Designing a nanobody against an anti-sigma-factor antagonist

The starting design is a 119-residue nanobody, modelled against a mostly helical face of the anti-sigma-factor antagonist from Thermincola potens. All structures here are computed, and each effect comes from comparing predicted interfaces, with nothing measured.

Target sequence: MCMLQINRAETGETVQISLSGDLDISSVNIFRRCTDDLCSDAREIHFDLSGLEFIDSTGVGALAEMVDLLEGKGYKVKFTNITDDIYEILEIIGLPQWLGEEKFYRQNE

Starting nanobody: QVKLQESGGGLVQPGESLTLSCAVSVRDGRVFGMGWYRQAPGKQREMVASISKNGRINYLDSVKGRFTVSRDNTKNTVKLQMNSLKPEDTAIYYCNALIIEGYDLQKYWGQGTQVTVSS

Residues are numbered sequentially along each chain, not by an antibody scheme. In the nanobody's CDR3 loop, Leu105 lies against target Val60, Gly61 and Ile93, while Tyr103 reaches a patch around target Ile25. In CDR1, Phe32 rests on target Ala64, Asp68 and Leu99, and Arg30 forms a salt bridge with target Glu65. CDR2 meets the target's acidic Asp68, Glu71 and Glu102, and binder Ser50 and Leu98 both touch target Trp98.

Every change is made in the binder. Each candidate is built from and compared with the current lead, the best design so far.

Suppose Phe32 changes to His and Asn54 to Arg. Would that be an upgrade for binding? No, it is a predicted downgrade. In the lead, Phe32 covers target Ala64 and Leu99, and Asn54 hydrogen-bonds to target Glu71. The candidate cannot be placed reliably, so its contacts are unknown. A smaller, more polar ring may suit that patch less, but either change could be responsible.

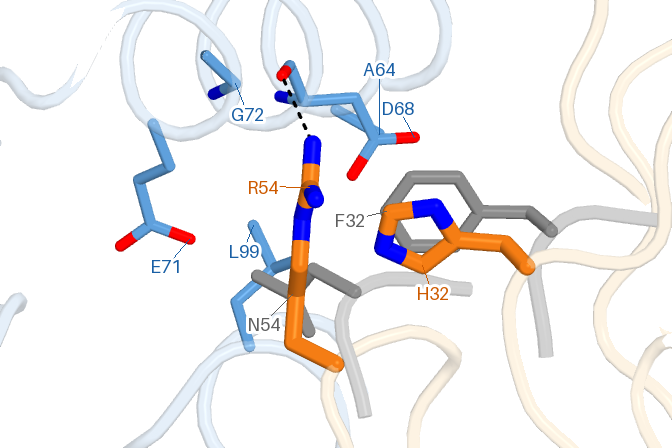
Phe32 to His and Asn54 to Arg near target Ala64, Asp68, Glu71 and Leu99, with old side chains gray, new ones orange and target residues blue. Each close-up shows one of several predicted models, with close polar atoms joined by dashes; the text counts only contacts that most of the models share.

Does changing Arg30 to Tyr, Asn54 to Tyr and Leu105 to Val strengthen binding? No, predicted binding gets much weaker. No dependable arrangement emerges. Tyrosine cannot reproduce the salt bridge from Arg30 to target Glu65, and valine may be too short to reach target Val60 and Ile93. The bond from position 54 to target Glu71 is also at risk, and these effects cannot be separated.

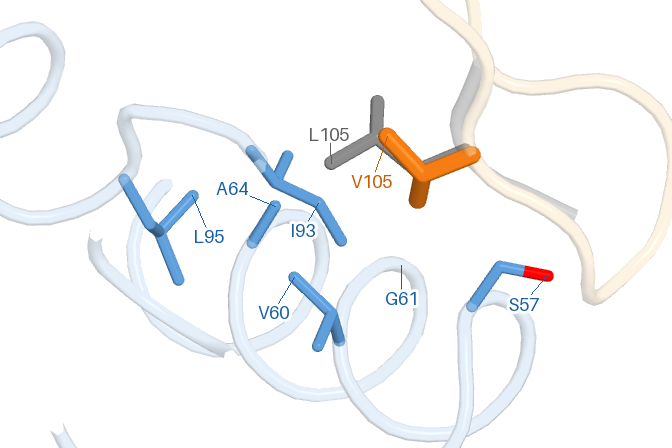
Leu105 to Val, laid onto the earlier design's pose, near target Ser57, Val60, Gly61 and Ile93.

Does changing Phe32 to Lys and Asp104 to Ser improve complementarity with the target? No, modelled binding worsens. Lysine might seem a partner for target Asp68, but it removes the ring covering Ala64 and Leu99 on the target. Serine may also miss the hydrogen bond that Asp104 makes to target Ser57. With the candidate's position uncertain, both explanations remain tentative.

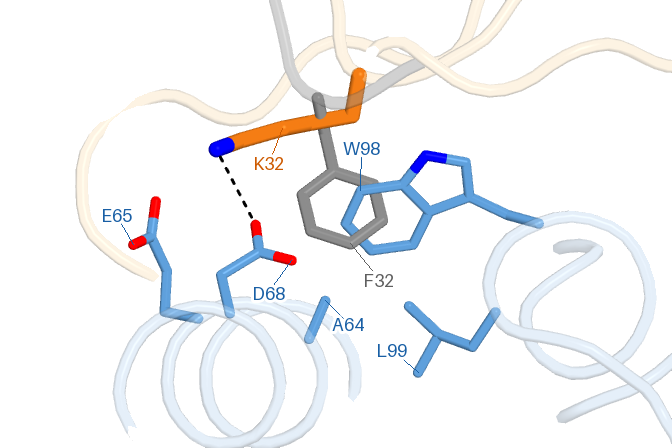
Phe32 to Lys beside target Ala64, Asp68, Trp98 and Leu99.

Does a candidate with Gly33 to Asp, Ser50 to Val and Asp104 to Thr bind more tightly than the current lead? No, it is predicted to bind far less tightly. Gly33 and Ser50 border target Trp98, where added charge or branching may be hard to accommodate, and threonine could disturb the bond to target Ser57. There is no trustworthy structure to show which matters.

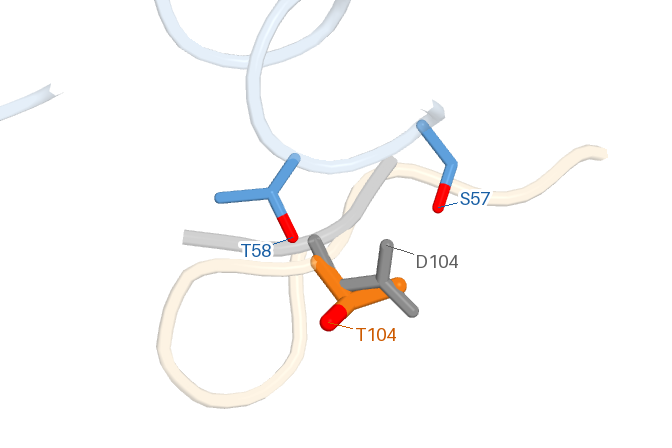
Asp104 to Thr beside target Ser57 and Thr58.

Does Asn54 to Ser hurt or help binding? Neither, according to the prediction. The hydrogen bond to target Glu71 gives way to bonds from serine's side chain and backbone to target Asp68. One polar attachment seems to substitute for another, and the starting design remains the lead.

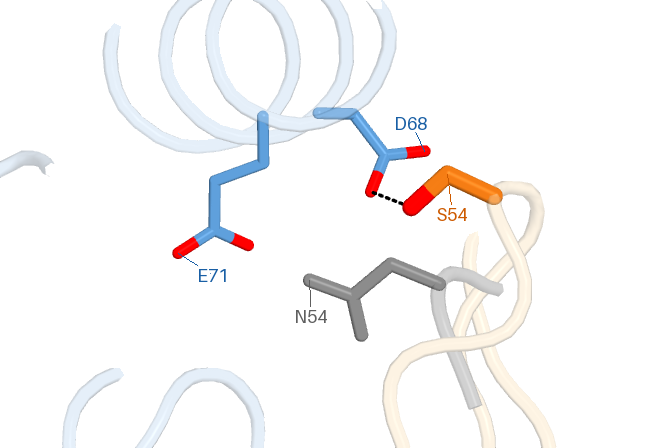
Asn54 to Ser beside target Asp68 and Glu71.

Suppose Leu105 changes to Gln. Would that be an upgrade? No, it is a large computed downgrade. Leucine sits against target Val60, Gly61 and Ile93 while its backbone hydrogen-bonds to that of target Ser57. The glutamine candidate finds no convincing placement, plausibly because an amide is costly to bury on a nonpolar surface.

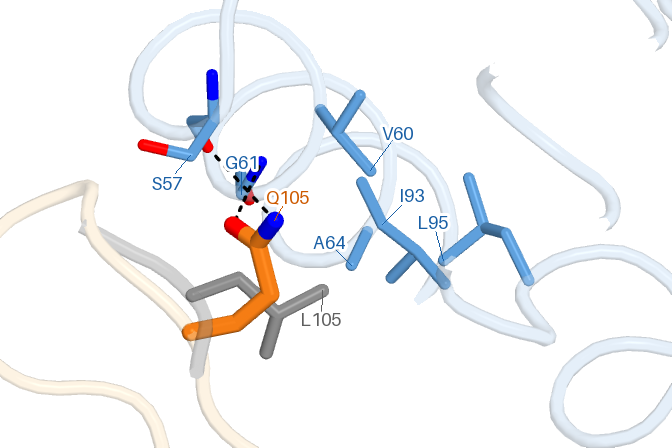
Leu105 to Gln among target Ser57, Val60, Gly61 and Ile93.

Does Gly33 to Trp strengthen binding? No, binding is expected to get much weaker. Glycine only grazes target Trp98, and with tryptophan in its place the complex cannot be modelled with confidence. Light contact need not mean spare room: the large ring may crowd the interface, or the loop may need glycine's flexibility.

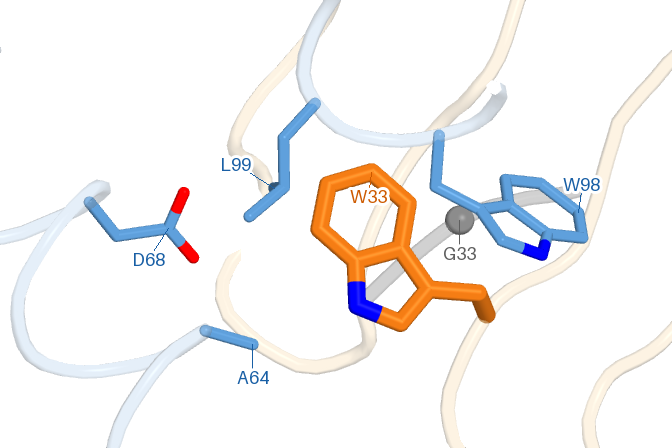
Gly33 to Trp near target Ala64, Asp68, Trp98 and Leu99.

Do Phe32 to Trp, Met34 to Leu and Gln106 to Asn together improve complementarity? Yes, predicted binding improves. Trp32 keeps the contacts with target Ala64, Asp68 and Leu99, reaches target Trp98 and hydrogen-bonds to Asp68, presumably through its ring NH. Binder Met47 also gains contact with Trp98. Position 34 still only brushes that residue, and position 106 loses a faint contact with target Ser57. Tryptophan looks the likeliest contributor, though this candidate does not isolate it. All three changes carry forward.

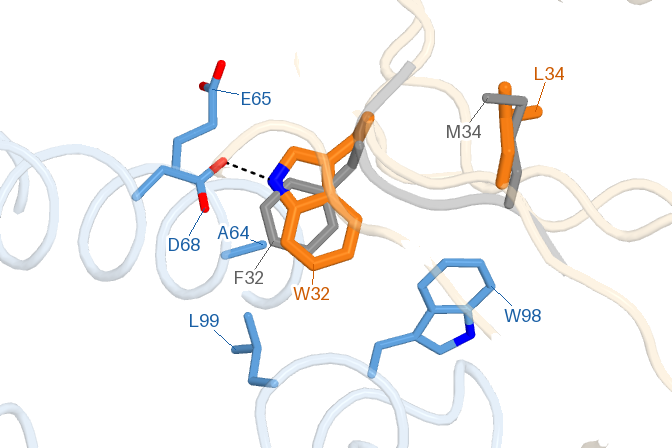
Phe32 to Trp and Met34 to Leu near target Ala64, Asp68, Trp98 and Leu99.

Does changing Trp32 back to Phe give tighter binding than the current lead? No, computed binding is far looser. Phenylalanine touches the same target residues, Trp98 included, but cannot hydrogen-bond to target Asp68. This single change shows that tryptophan matters in this design, probably because it combines a broad nonpolar face with a hydrogen-bond donor.

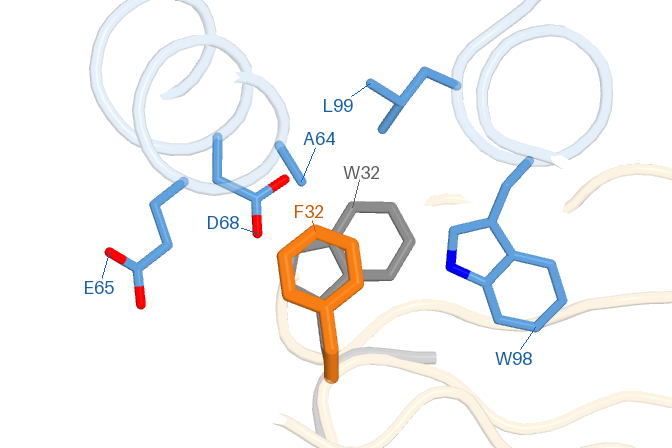
Trp32 to Phe beside target Ala64, Asp68, Trp98 and Leu99.

Does pairing Trp32 to Phe with Lys53 to Arg hurt or help? It hurts predicted binding badly. Arg53 forms a salt bridge with target Asp68, which lysine hardly reaches in the current lead. However, position 32 loses its hydrogen bond to Asp68 and its contact with target Trp98. The new charge pair apparently cannot make up for the tryptophan.

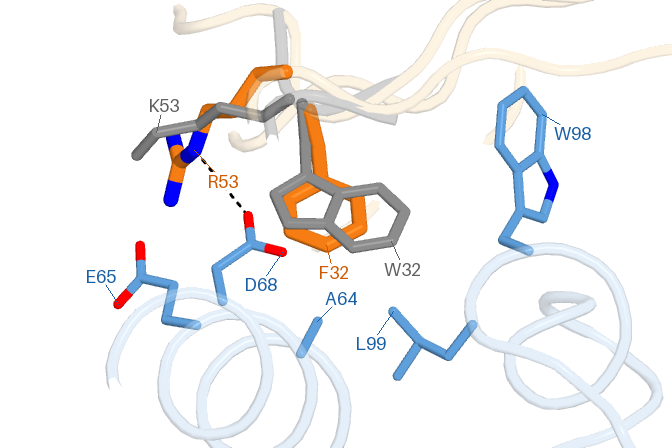
Trp32 to Phe and Lys53 to Arg near target Glu65, Asp68 and Trp98.

Suppose Asn54 changes to Ala and Lys107 to Gln. Would that be an upgrade? Yes, it is a modelled upgrade. Alanine stays against target Asp68 but gives up the current lead's hydrogen bonds to it and to target Glu71. Gln107 bonds to the backbone of target Ile92, whereas lysine leans on target Ile93 and bonds to its backbone. Binder Asp104 settles against target Ser57, and binder Tyr103 leaves target Val28. These exchanges do not clearly explain the gain or assign it to either change. Both are kept.

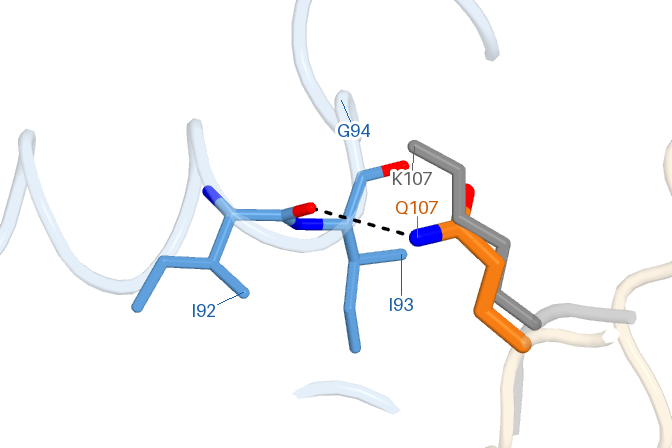
Lys107 to Gln beside target Ile92, Ile93 and Gly94.

Does changing Arg56 to Gly and Ile100 to Met strengthen binding? No, predicted binding weakens greatly. In the current lead, Arg56 forms salt bridges with target Asp68 and Glu71 and lies along target Leu99. Glycine keeps none of this. Binder Asn58 also loses its bond to the backbone of target Gln97, and binder Asp104 sits less closely on target Ser57. Met100 retains target Glu65 and adds target Gly61, so losing arginine is the likelier cause, though it is not tested alone.

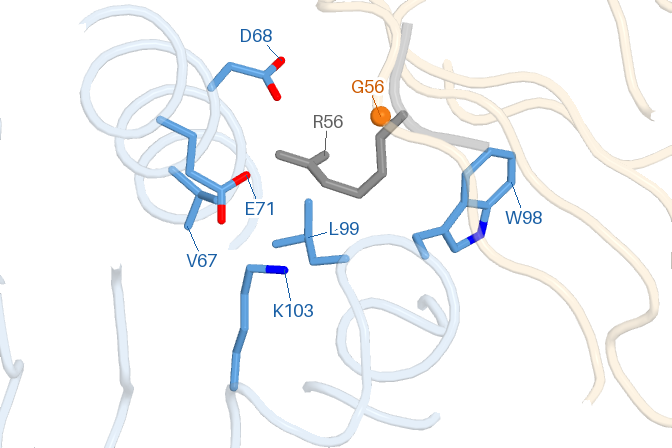
Arg56 to Gly near target Asp68, Glu71, Leu99 and Lys103.

Does Ser52 to Thr improve complementarity? Yes, computed binding improves. Serine has no consistent contact with the target, while threonine just reaches target Trp98. Binder Tyr103 regains target Val28, although binder Asp104 eases away from target Ser57. The extra methyl group may fill a small gap or steady CDR2, but so light a contact is only a partial explanation. This candidate becomes the current lead.

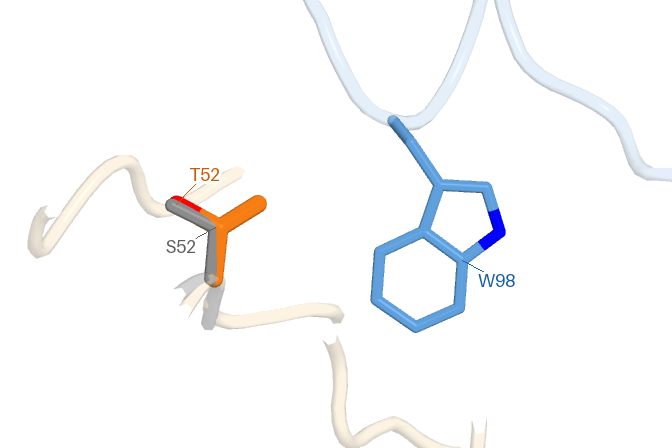
Ser52 to Thr beside target Trp98.

Does the Leu105 to Ala candidate bind more tightly than the current lead? No, it is expected to bind less tightly. The backbone bond to target Ser57 survives, but alanine loses target Val60, Gly61 and Ile93. Among other shifts, binder Tyr37 gains a bond to target Gln97 and binder Arg56 loses its salt bridge to target Glu71. The backbone bond seems insufficient without leucine's nonpolar bulk.

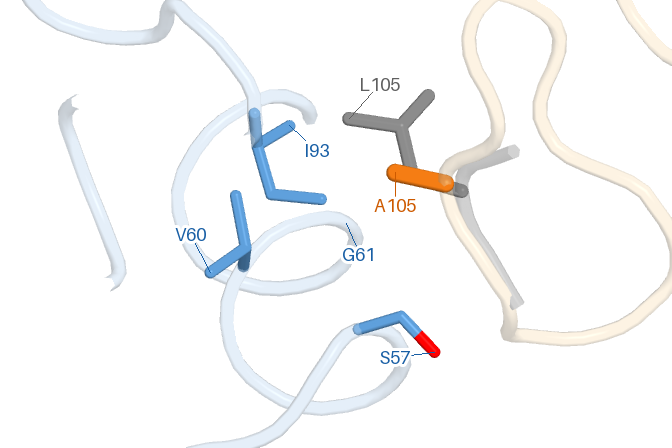
Leu105 to Ala among target Ser57, Val60, Gly61 and Ile93.

Do Asn96 to Asp and Leu105 to Pro hurt or help? They hurt modelled binding severely. Proline touches target Ser57, Gly61 and Ile93 but misses target Val60, and it has no backbone NH to donate, which fits the loss of the bond to Ser57. Asp96 presses against target Trp98, which asparagine only skims, possibly burying a charge. Binder Arg56 again loses its bridge to target Glu71. Either change could contribute.

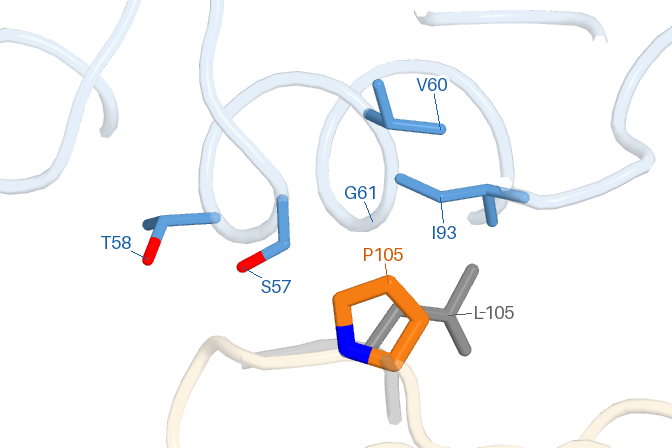
Leu105 to Pro among target Ser57, Val60, Gly61 and Ile93.

Suppose Lys53 changes to Leu. Would that be an upgrade? No, the prediction is more of a wash. Neither side chain holds a lasting contact with the target in this design, which probably explains why removing the charge matters so little. Lysine stays.

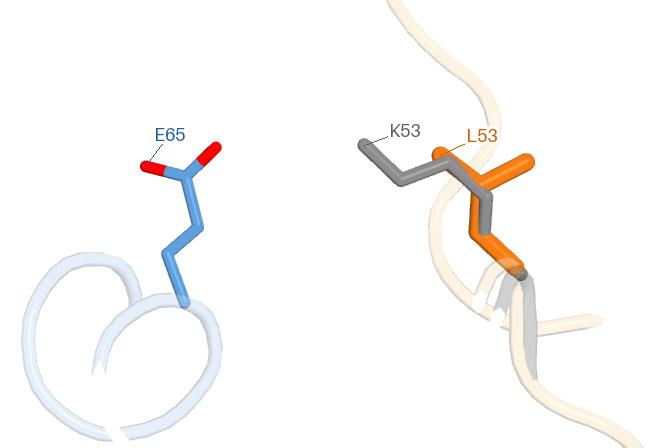
Lys53 to Leu with target Glu65.

The best design overall is the one completed by Ser52 to Thr, which also carries Phe32 to Trp, Met34 to Leu, Asn54 to Ala, Gln106 to Asn and Lys107 to Gln. Its predicted binding is far better than that of the starting design, and its interface is modelled with confidence.

Final nanobody: QVKLQESGGGLVQPGESLTLSCAVSVRDGRVWGLGWYRQAPGKQREMVASITKAGRINYLDSVKGRFTVSRDNTKNTVKLQMNSLKPEDTAIYYCNALIIEGYDLNQYWGQGTQVTVSS

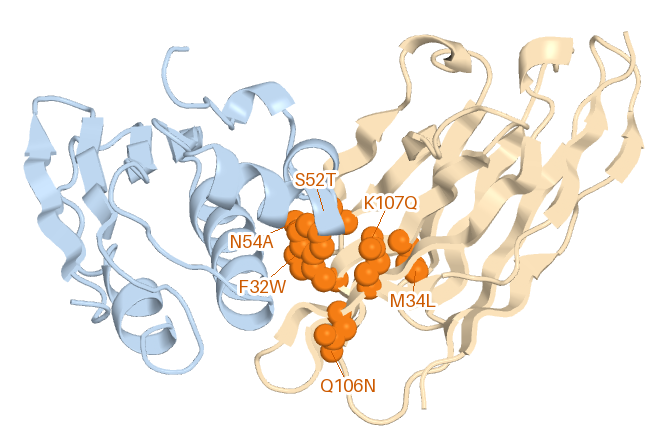
The whole final complex, with the target pale blue, the binder pale orange and side chains that differ from the start as orange spheres.

What does this target want from a binder? The predictions most clearly favor tryptophan at binder position 32, covering target Ala64, Trp98 and Leu99 while hydrogen-bonding to target Asp68, and leucine at position 105, filling the patch at target Val60, Gly61 and Ile93 while its backbone pairs with target Ser57. Near target Trp98, they favor glycine at binder position 33 and threonine at 52. With less certainty, because the evidence comes from combined changes, they support arginine at binder position 56 facing the target's acidic residues, aspartate at 104, and alanine at 54 together with glutamine at 107.

The same predictions argue against a smaller ring at binder position 32, bulk at 33, and a short or polar side chain at 105. Proline at 105 and new negative charges beside target Trp98 are also suspect, though neither is tested alone. Binder positions 53 and 54 tolerate some variation, and an extra salt bridge at the edge appears to be no substitute for a well-fitted tryptophan at 32.